The target is a DUF5405 domain-containing protein from Bacillales.

Target sequence: MNNTILKSNKNTYFVKYPINAHCEAEEILGYPITQLNDKNAGMFTFRTLMYVGLKYAGKVVPMEQAGDIMQEVIADKGMEYFTNEISKAISKSLTQQNNNTYKHNNGKKR

Starting nanobody, numbered sequentially along the chain: EVQLVESGGGLVQAGGSLRLSCVASGITLEYHYVAWYRQPPGNERDWVATILLGLTNYADSVKGRFTVSRDNAKNTLYLQMNSLEPEDTATYYCWDGVDDIWGQGTLVTVSS

A model of the two together, with the target as the first chain:
């Protein structure tokens, strides 16, 4: 059961960022993912986050395939959607959010 | 209990600047999905800007003029509004998307 979903036109993907995902991402990136900002938010950073997020949600793929999935989602839903949903998933792992369902008023339309 | 309190609104001439503040209690803003919205008189609330961790996003209508930021030590979200236009006249709200909590709003009026 996954709390964070990434959608493309054809597929639904699940990501999670438990402590082990944070640790693995930090080792690959050289900085904690809690320090994500506009200066370090490049494609390597987001592919790494996609890779570990998929892995800890139960879908282990090679890094290159994580990049292909990332490209699929971005092509269909846009870069802002992708970065926003990844960042929400990370925020959820840090706030211990316990939602039985989504708060429907996310307030965003892009 | 989570509370958000906006301040810094007021009357300003077109071309001017204002800085809005949103002070949070009951949460640590650094990790929350937080945003600024605005509600022009007689209209629906419109999204303005979001900050999540250190990543920022803006509505097209405010890009290059508005800057969202956060001071984690003060647990405060900011909206720096430059080059204000009469169309920016609205009540500005701070929103915590994790808890779905709104502040009371602060009125910004931009005179021509």
């Amino acid at each position: 059961m996954n709390n964070t979903i990434l959608k493309s036109n054809k597929n639904t993907y699940f990501v999670k960022y438990p402590i082990n995902a944070h640790c693995e991402a930090e080792e690959i990136l050289g900085y904690p993912i809690t320090q994500l900002n506009d200066k370090n938010a490049g494609m390597f950073t987001f592919r790494t986050l996609m890779y570990v997020g998929l892995k800890y949600a139960g879908k282990v793929v090679p890094m290159e395939q994580a990049g292909d999935i990332m490209q699929e989602v971005i092509a269909d839903k846009g870069m802002e959607y992708f970065t926003n949903e990844i960042s929400k998933a990370i925020s959820k792992s840090l706030t211990q959010q316990n939602n039985n369902t989504y708060k429907h008023n996310n307030g965003k339309k892009r | 209990e989570v509370q958000l309190v906006e301040s810094g609104g007021g009357l300003v001439q077109a071309g001017g600047s204002l800085r809005l503040s949103c002070v949070a209690s009951g949460i640590t803003l650094e990790y929350h999905y937080v945003a600024w919205y605005r509600q022009p008189p007689g209209n629906e609330r419109d999204w303005v800007a979001t900050i999540l961790l250190g990543l920022t996003n803006y509505a097209d209508s405010v890009k290059g003029r508005f800057t969202v930021s956060r001071d984690n030590a003060k647990n405060t979200l900011y909206l720096q509004m430059n080059s204000l236009e009469p169309e920016d006249t609205a009540t500005y709200y701070c929103w915590d998307g994790v808890d779905d909590i709104w502040g009371q709003g602060t009125l910004v009026t931009v005179s021509s």

All structures and substitution effects here come from computer prediction, not measurement.

The first round tests the binder carrying leucine 55 to aspartate in CDR2, which is predicted to bind less well than the starting design. Neither can be placed reliably on the target, so contacts cannot explain the difference. Leucine stays.

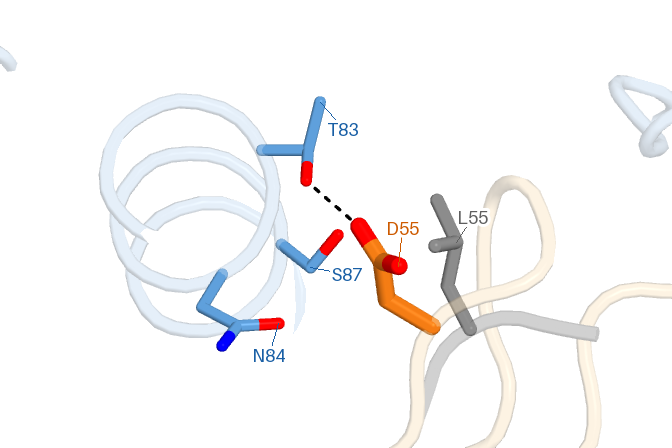
Leucine 55 to aspartate near target Thr83, Asn84 and Ser87, with the old binder overlaid on the new pose (old side chain gray, new orange, target blue). In every panel, a dashed line is a polar contact in that particular model; the text goes by what most predictions agree on, which may be fewer bonds.

With asparagine 57 to phenylalanine in CDR2, predicted engagement of the target intensifies greatly. The binder now settles into a defined position, with the new ring against target Thr83. A larger nonpolar surface probably gives it a foothold on that helix, and the substitution is kept.

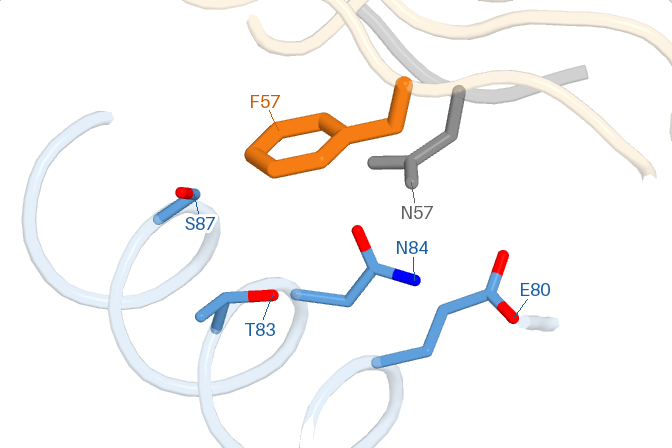
Asparagine 57 to phenylalanine, with target Glu80, Thr83, Asn84 and Ser87.

For aspartate 99 to arginine in CDR3, the direction of predicted binding is steeply downward. The aspartate has no consistent target contact and the variant has no reliable placement, so the cause is unclear, though the charge reversal may matter. Aspartate stays.

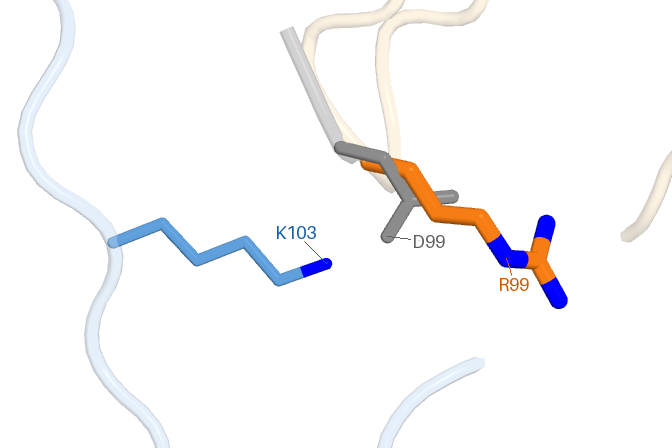
Aspartate 99 to arginine, overlaid on the earlier pose near target Lys103.

The model says leucine 52 to phenylalanine plus glycine 97 to alanine strengthens the interface. In CDR2, Phe52 keeps leucine's contacts with target Ser87 and Ser91 and also reaches the hydrophobic Ile90 and Leu94. In CDR3, Ala97 and Trp95 both gain contact with target Lys88. Either substitution could be responsible, and both carry forward.

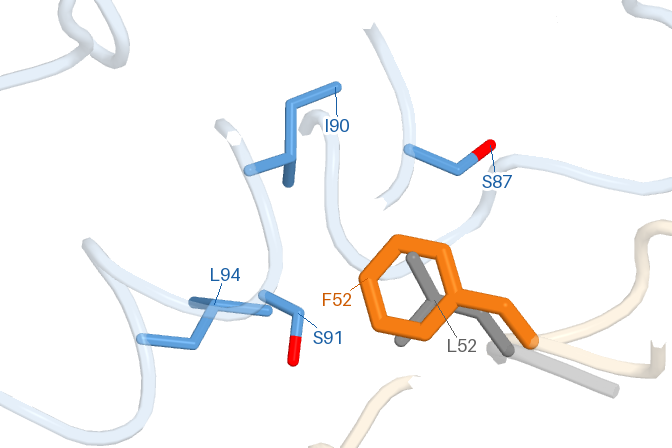
Leucine 52 to phenylalanine, with target Ser87, Ile90, Ser91 and Leu94.

Tyrosine 31 to isoleucine with alanine 97 to lysine greatly weakens predicted binding. Beforehand, Tyr31 in CDR1 touches target Leu94 and makes a backbone hydrogen bond to Ser91; afterward, the binder has no dependable placement. A lysine beside target Lys88 could be repelled, but this round cannot separate the two changes. Both are dropped.

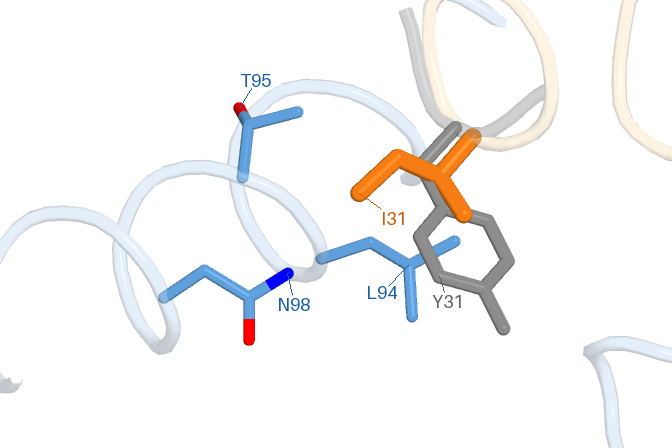
Tyrosine 31 to isoleucine, overlaid on the earlier pose near target Leu94, Thr95 and Asn98.

When threonine 50 to serine is introduced into the best design so far, predicted binding improves. Either side chain at this CDR2 position only grazes target Asn84, but binder Phe57 now also reaches target Ser87. Removing a methyl group may let the neighborhood settle closer. Serine is kept.

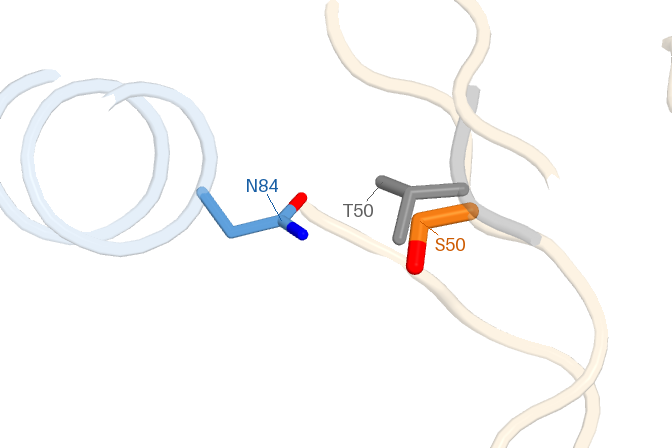
Threonine 50 to serine, with target Asn84.

Next is the binder carrying tyrosine 31 to tryptophan and glycine 54 to asparagine, which is predicted to underperform the best design so far. Trp31 preserves tyrosine's contacts with target Thr34, Ser91, Leu94 and Asn98. In CDR2, Gly54 hydrogen-bonds backbone to backbone with target Leu36 and Asp38, whereas asparagine loses the Asp38 bond and leans on Asn37. That makes position 54 the likelier cause, and neither change is kept.

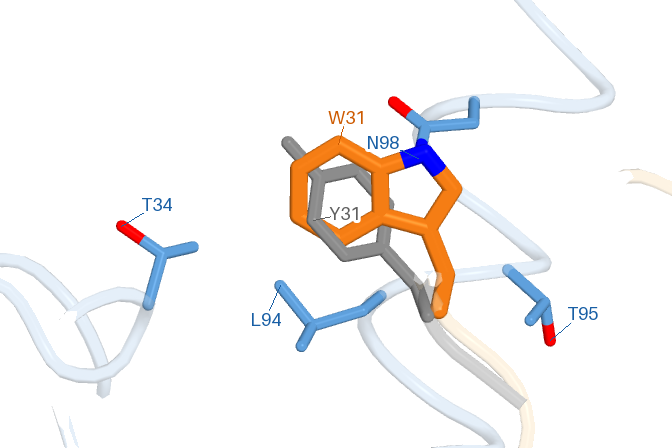
Tyrosine 31 to tryptophan, with target Thr34, Leu94, Thr95 and Asn98.

With glycine 54 to valine alone, modelled engagement wanes sharply. Valine touches target Asn37 but loses both backbone bonds. Binder Leu53, Leu55 and Thr56 also lose interactions with target Leu94, Asn37 and Asp38, respectively, and new contacts with Glu80 do not compensate. The loop probably needs the small size or backbone freedom of glycine, which stays.

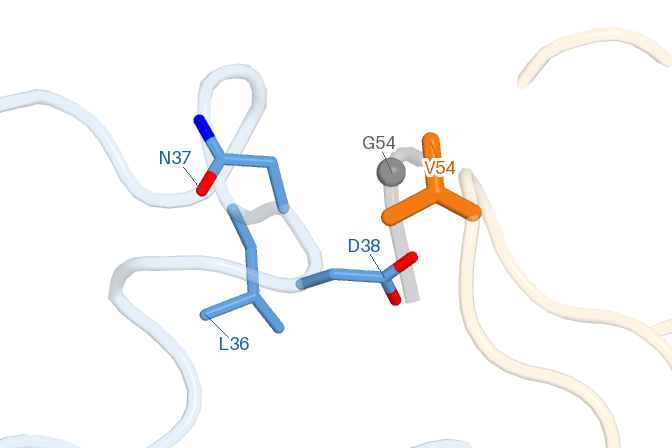
Glycine 54 to valine, with target Leu36, Asn37 and Asp38.

For phenylalanine 52 to asparagine with valine 98 to aspartate, predicted binding heads far downward. Asn52 hydrogen-bonds to target Ser87 and Ser91 but gives up Ile90 and Leu94. In CDR3, Asp98 trades valine's packing against target Ser91 and Thr95 for a hydrogen bond to Thr95. The binder shifts, and CDR1 loses its backbone bonds to target Ser91. New polar bonds seem a poor exchange for nonpolar packing here, and the pair is discarded.

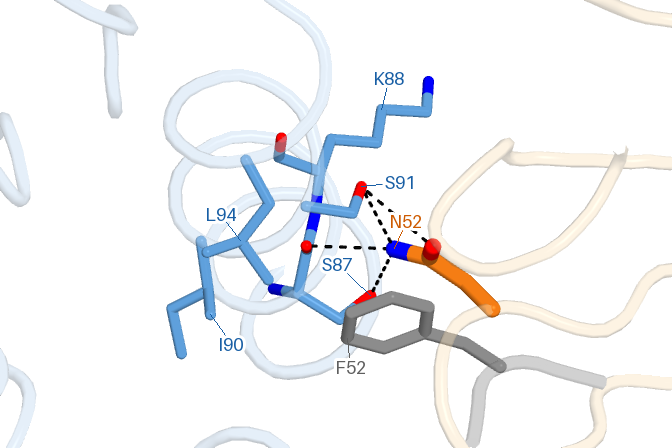
Phenylalanine 52 to asparagine, with target Ser87, Ile90, Ser91 and Leu94.

According to the model, serine 50 to threonine with glycine 54 to glutamine weakens the interface. Binder Phe57 loses target Ser87, reversing the gain seen with serine. Gln54, like asparagine before it, touches target Asn37 and keeps the Leu36 backbone bond but not the one to Asp38. Both may contribute, and neither is retained.

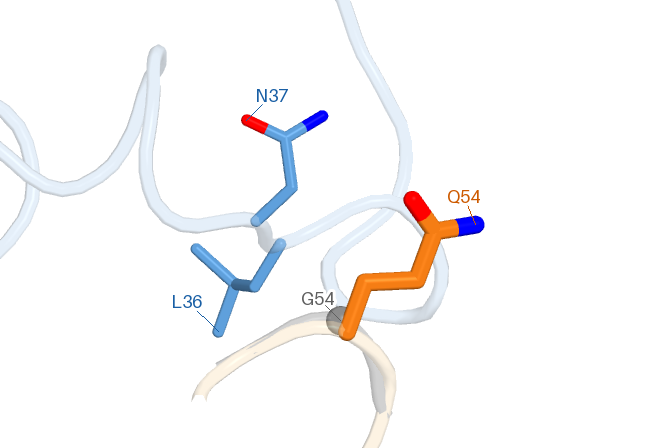
Glycine 54 to glutamine, with target Leu36 and Asn37.

Tyrosine 31 to phenylalanine with tyrosine 33 to glutamine, both in CDR1, weakens predicted binding severely. Phe31 loses target Thr34 and Asn98, while Gln33 keeps tyrosine's hydrogen bonds but no longer packs against target Asn84. Binder Ser50 gains a hydrogen bond to that asparagine, yet binder Phe57, Trp95 and Val98 all lose contacts. The ring at 33 may support the surrounding interface, though it is not tested alone. Both tyrosines stay.

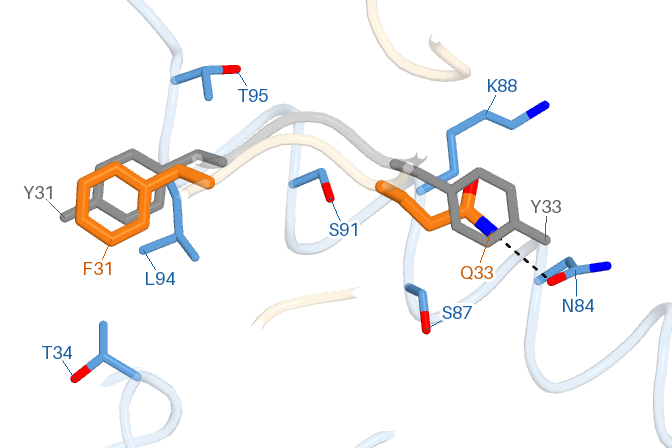
Tyrosine 33 to glutamine and tyrosine 31 to phenylalanine, with target residues including Thr34, Asn84, Lys88 and Leu94.

When phenylalanine 52 to glycine is introduced, predicted binding declines steeply. The ring's packing along target Ser87, Ile90, Ser91 and Leu94 gives way to a backbone hydrogen bond to Ser87. Binder Leu53 picks up target Ile90 but leaves Thr34 and Leu94. This single substitution points to Phe52 as an anchor, and it stays.

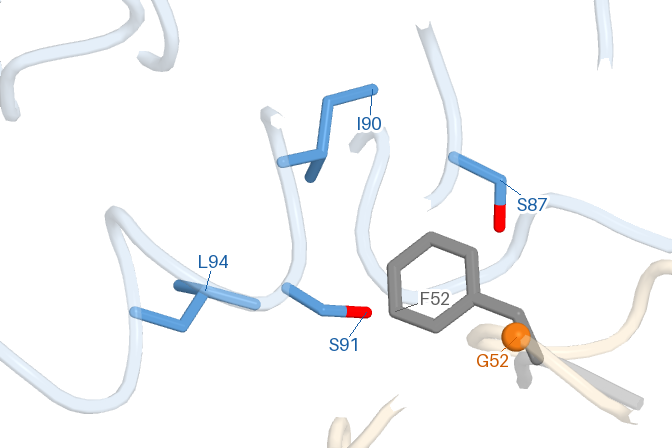
Phenylalanine 52 to glycine, with target Ser87, Ile90, Ser91 and Leu94.

Here the binder carries tyrosine 31 to alanine and glycine 54 to methionine, and it is expected to bind far less well than the best design so far. Ala31 retains only the backbone bond to target Ser91. Met54 touches target Asn37 and loses the Asp38 bond, while binder Leu53 comes away from target Leu36 and Leu94. The damage may come from either loop, and both changes are dropped.

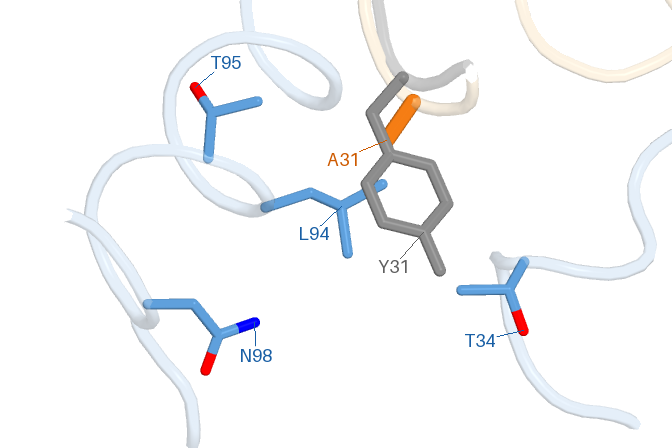
Tyrosine 31 to alanine, with target Thr34, Leu94, Thr95 and Asn98.

With tyrosine 31 to leucine and isoleucine 101 to tyrosine, predicted engagement persists about unchanged. Leu31 keeps the backbone bond to target Ser91 but loses Thr34, Leu94 and Asn98. Position 101 in CDR3 makes no consistent contact either way, so the Tyr31 ring may matter less than its contacts suggest. The pair is not adopted.

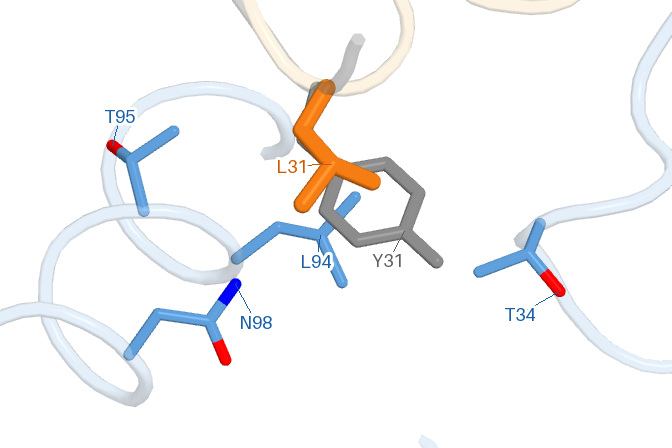
Tyrosine 31 to leucine, with target Thr34, Leu94, Thr95 and Asn98.

For leucine 55 to tyrosine with isoleucine 101 to phenylalanine, the direction of modelled binding is sharply downward. Tyr55 keeps leucine's contacts with target Leu36 and Asn37 and adds Asp38, Ala41 and Phe46, while binder Phe101 finds no lasting partner. Binder Leu53 loses target Leu36 as Phe52 gains it. Crowding is possible, but the contacts do not really explain the drop. Neither substitution is kept.

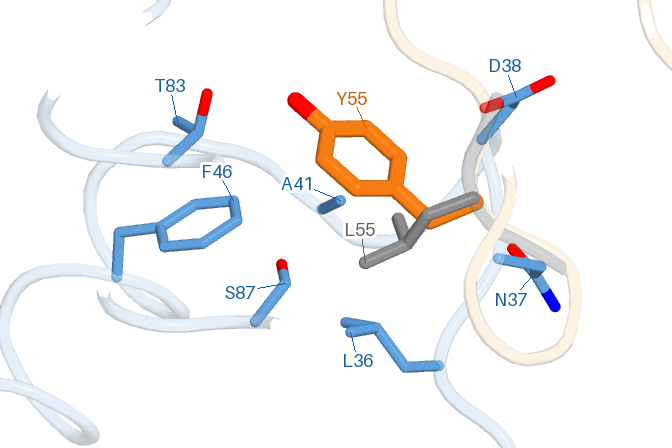
Leucine 55 to tyrosine, with target residues including Leu36, Asn37, Asp38, Ala41 and Phe46.

The model says leucine 53 to aspartate greatly weakens the interface. Leucine lies against target Thr34, Leu36 and Leu94, bridging loop and helix, whereas aspartate only hydrogen-bonds to the Leu36 backbone. The binder shifts, and its Tyr31 and His32 lose contacts with the helix. A charge probably suits this largely nonpolar patch poorly, and leucine stays.

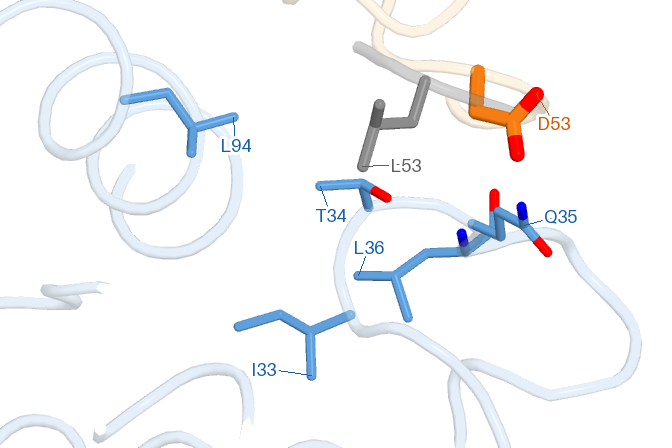
Leucine 53 to aspartate, with target Ile33, Thr34, Gln35, Leu36 and Leu94.

Isoleucine 101 to leucine leaves predicted binding essentially unchanged. Neither side chain holds a stable contact with the target, which fits a conservative swap having little effect. Isoleucine remains.

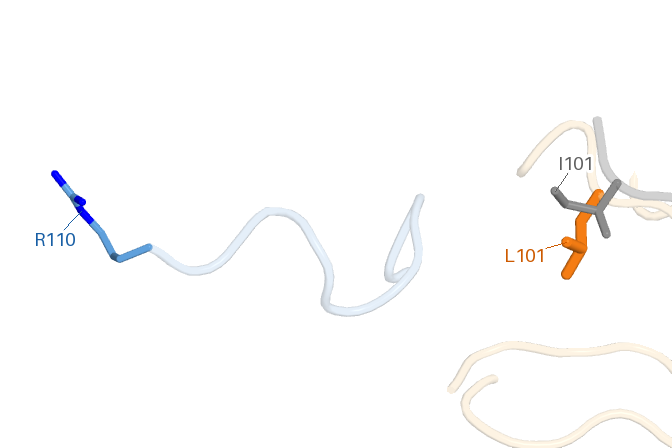
Isoleucine 101 to leucine, with target Arg110.

When histidine 32 to asparagine and glycine 54 to proline are introduced, predicted binding falls a long way. In CDR1, His32 rests on target Thr95, while its replacement merely brushes Ser91. Pro54 touches target Leu36 and Asn37 but loses both backbone bonds, plausibly because proline lacks an amide hydrogen and constrains the loop. Binder Phe52 and Leu53 also lose target Leu94. Both substitutions are discarded.

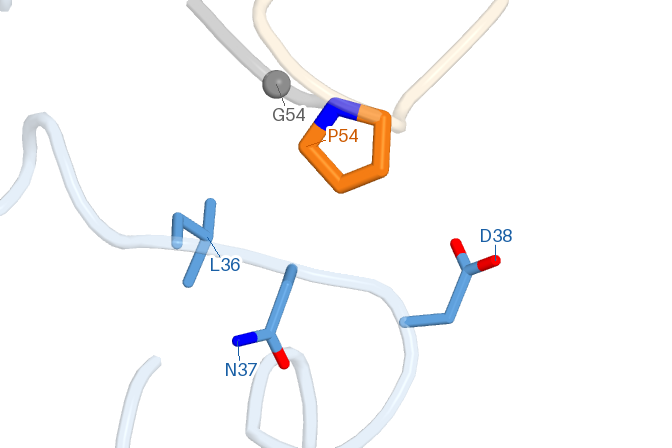
Glycine 54 to proline, with target Leu36, Asn37 and Asp38.

Now the binder carries valine 98 to proline, which roughly matches the best design so far in predicted binding. Proline covers target Ser91 and Thr95 as valine does, suggesting that either compact nonpolar residue serves. Binder Leu53 loses target Leu94 at no evident cost. Valine stays.

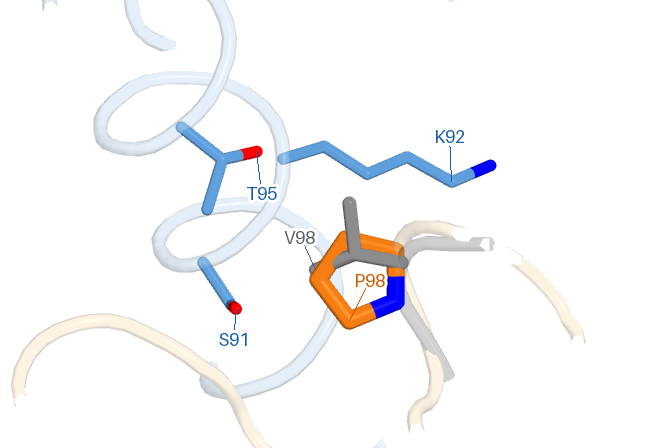
Valine 98 to proline, with target Ser91, Lys92 and Thr95.

The best design overall comes from round six and combines threonine 50 to serine, leucine 52 to phenylalanine, asparagine 57 to phenylalanine and glycine 97 to alanine. It is predicted to bind far better than the start, with moderate confidence in the modelled interface.

Final sequence: EVQLVESGGGLVQAGGSLRLSCVASGITLEYHYVAWYRQPPGNERDWVASIFLGLTFYADSVKGRFTVSRDNAKNTLYLQMNSLEPEDTATYYCWDAVDDIWGQGTLVTVSS

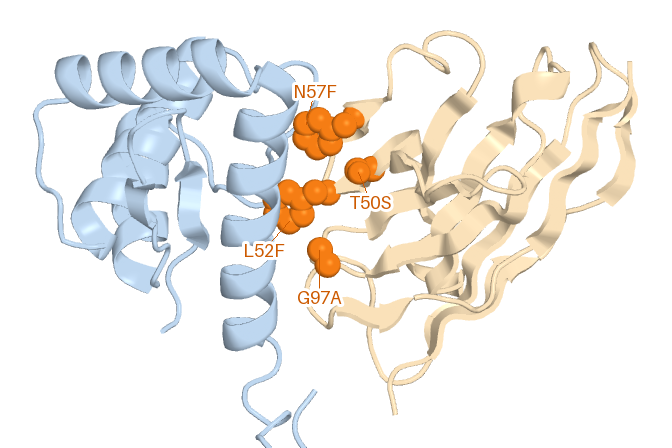
The final complex, with the target pale blue, the binder pale orange and side chains that differ from the start as orange spheres.

Against this target, the predictions favor a hydrophobic CDR2. Binder Phe57 and Phe52 lie along the target helix from Thr83 to Leu94, while binder Leu53 and Leu55 meet the target loop around Leu36. Gly54 bonds to that loop's backbone, Thr56 bonds to target Asp38, and serine is preferred over threonine at binder position 50. The other loops support the helix contact through Tyr33, Trp95, a small Ala97 and a compact nonpolar residue at 98, although positions 33 and 97 are changed only in pairs and 95 not at all. Positions 31 and 101 appear more tolerant.

The predictions disfavor replacing Gly54, making position 52 tiny or polar, putting aspartate at 53 and reversing the charge at 99. Lysine at 97, glutamine at 33 and tyrosine at 55 are also suspect, on paired evidence only. Extra contacts or hydrogen bonds are not enough: the favored designs keep the nonpolar packing and the backbone pairing intact together.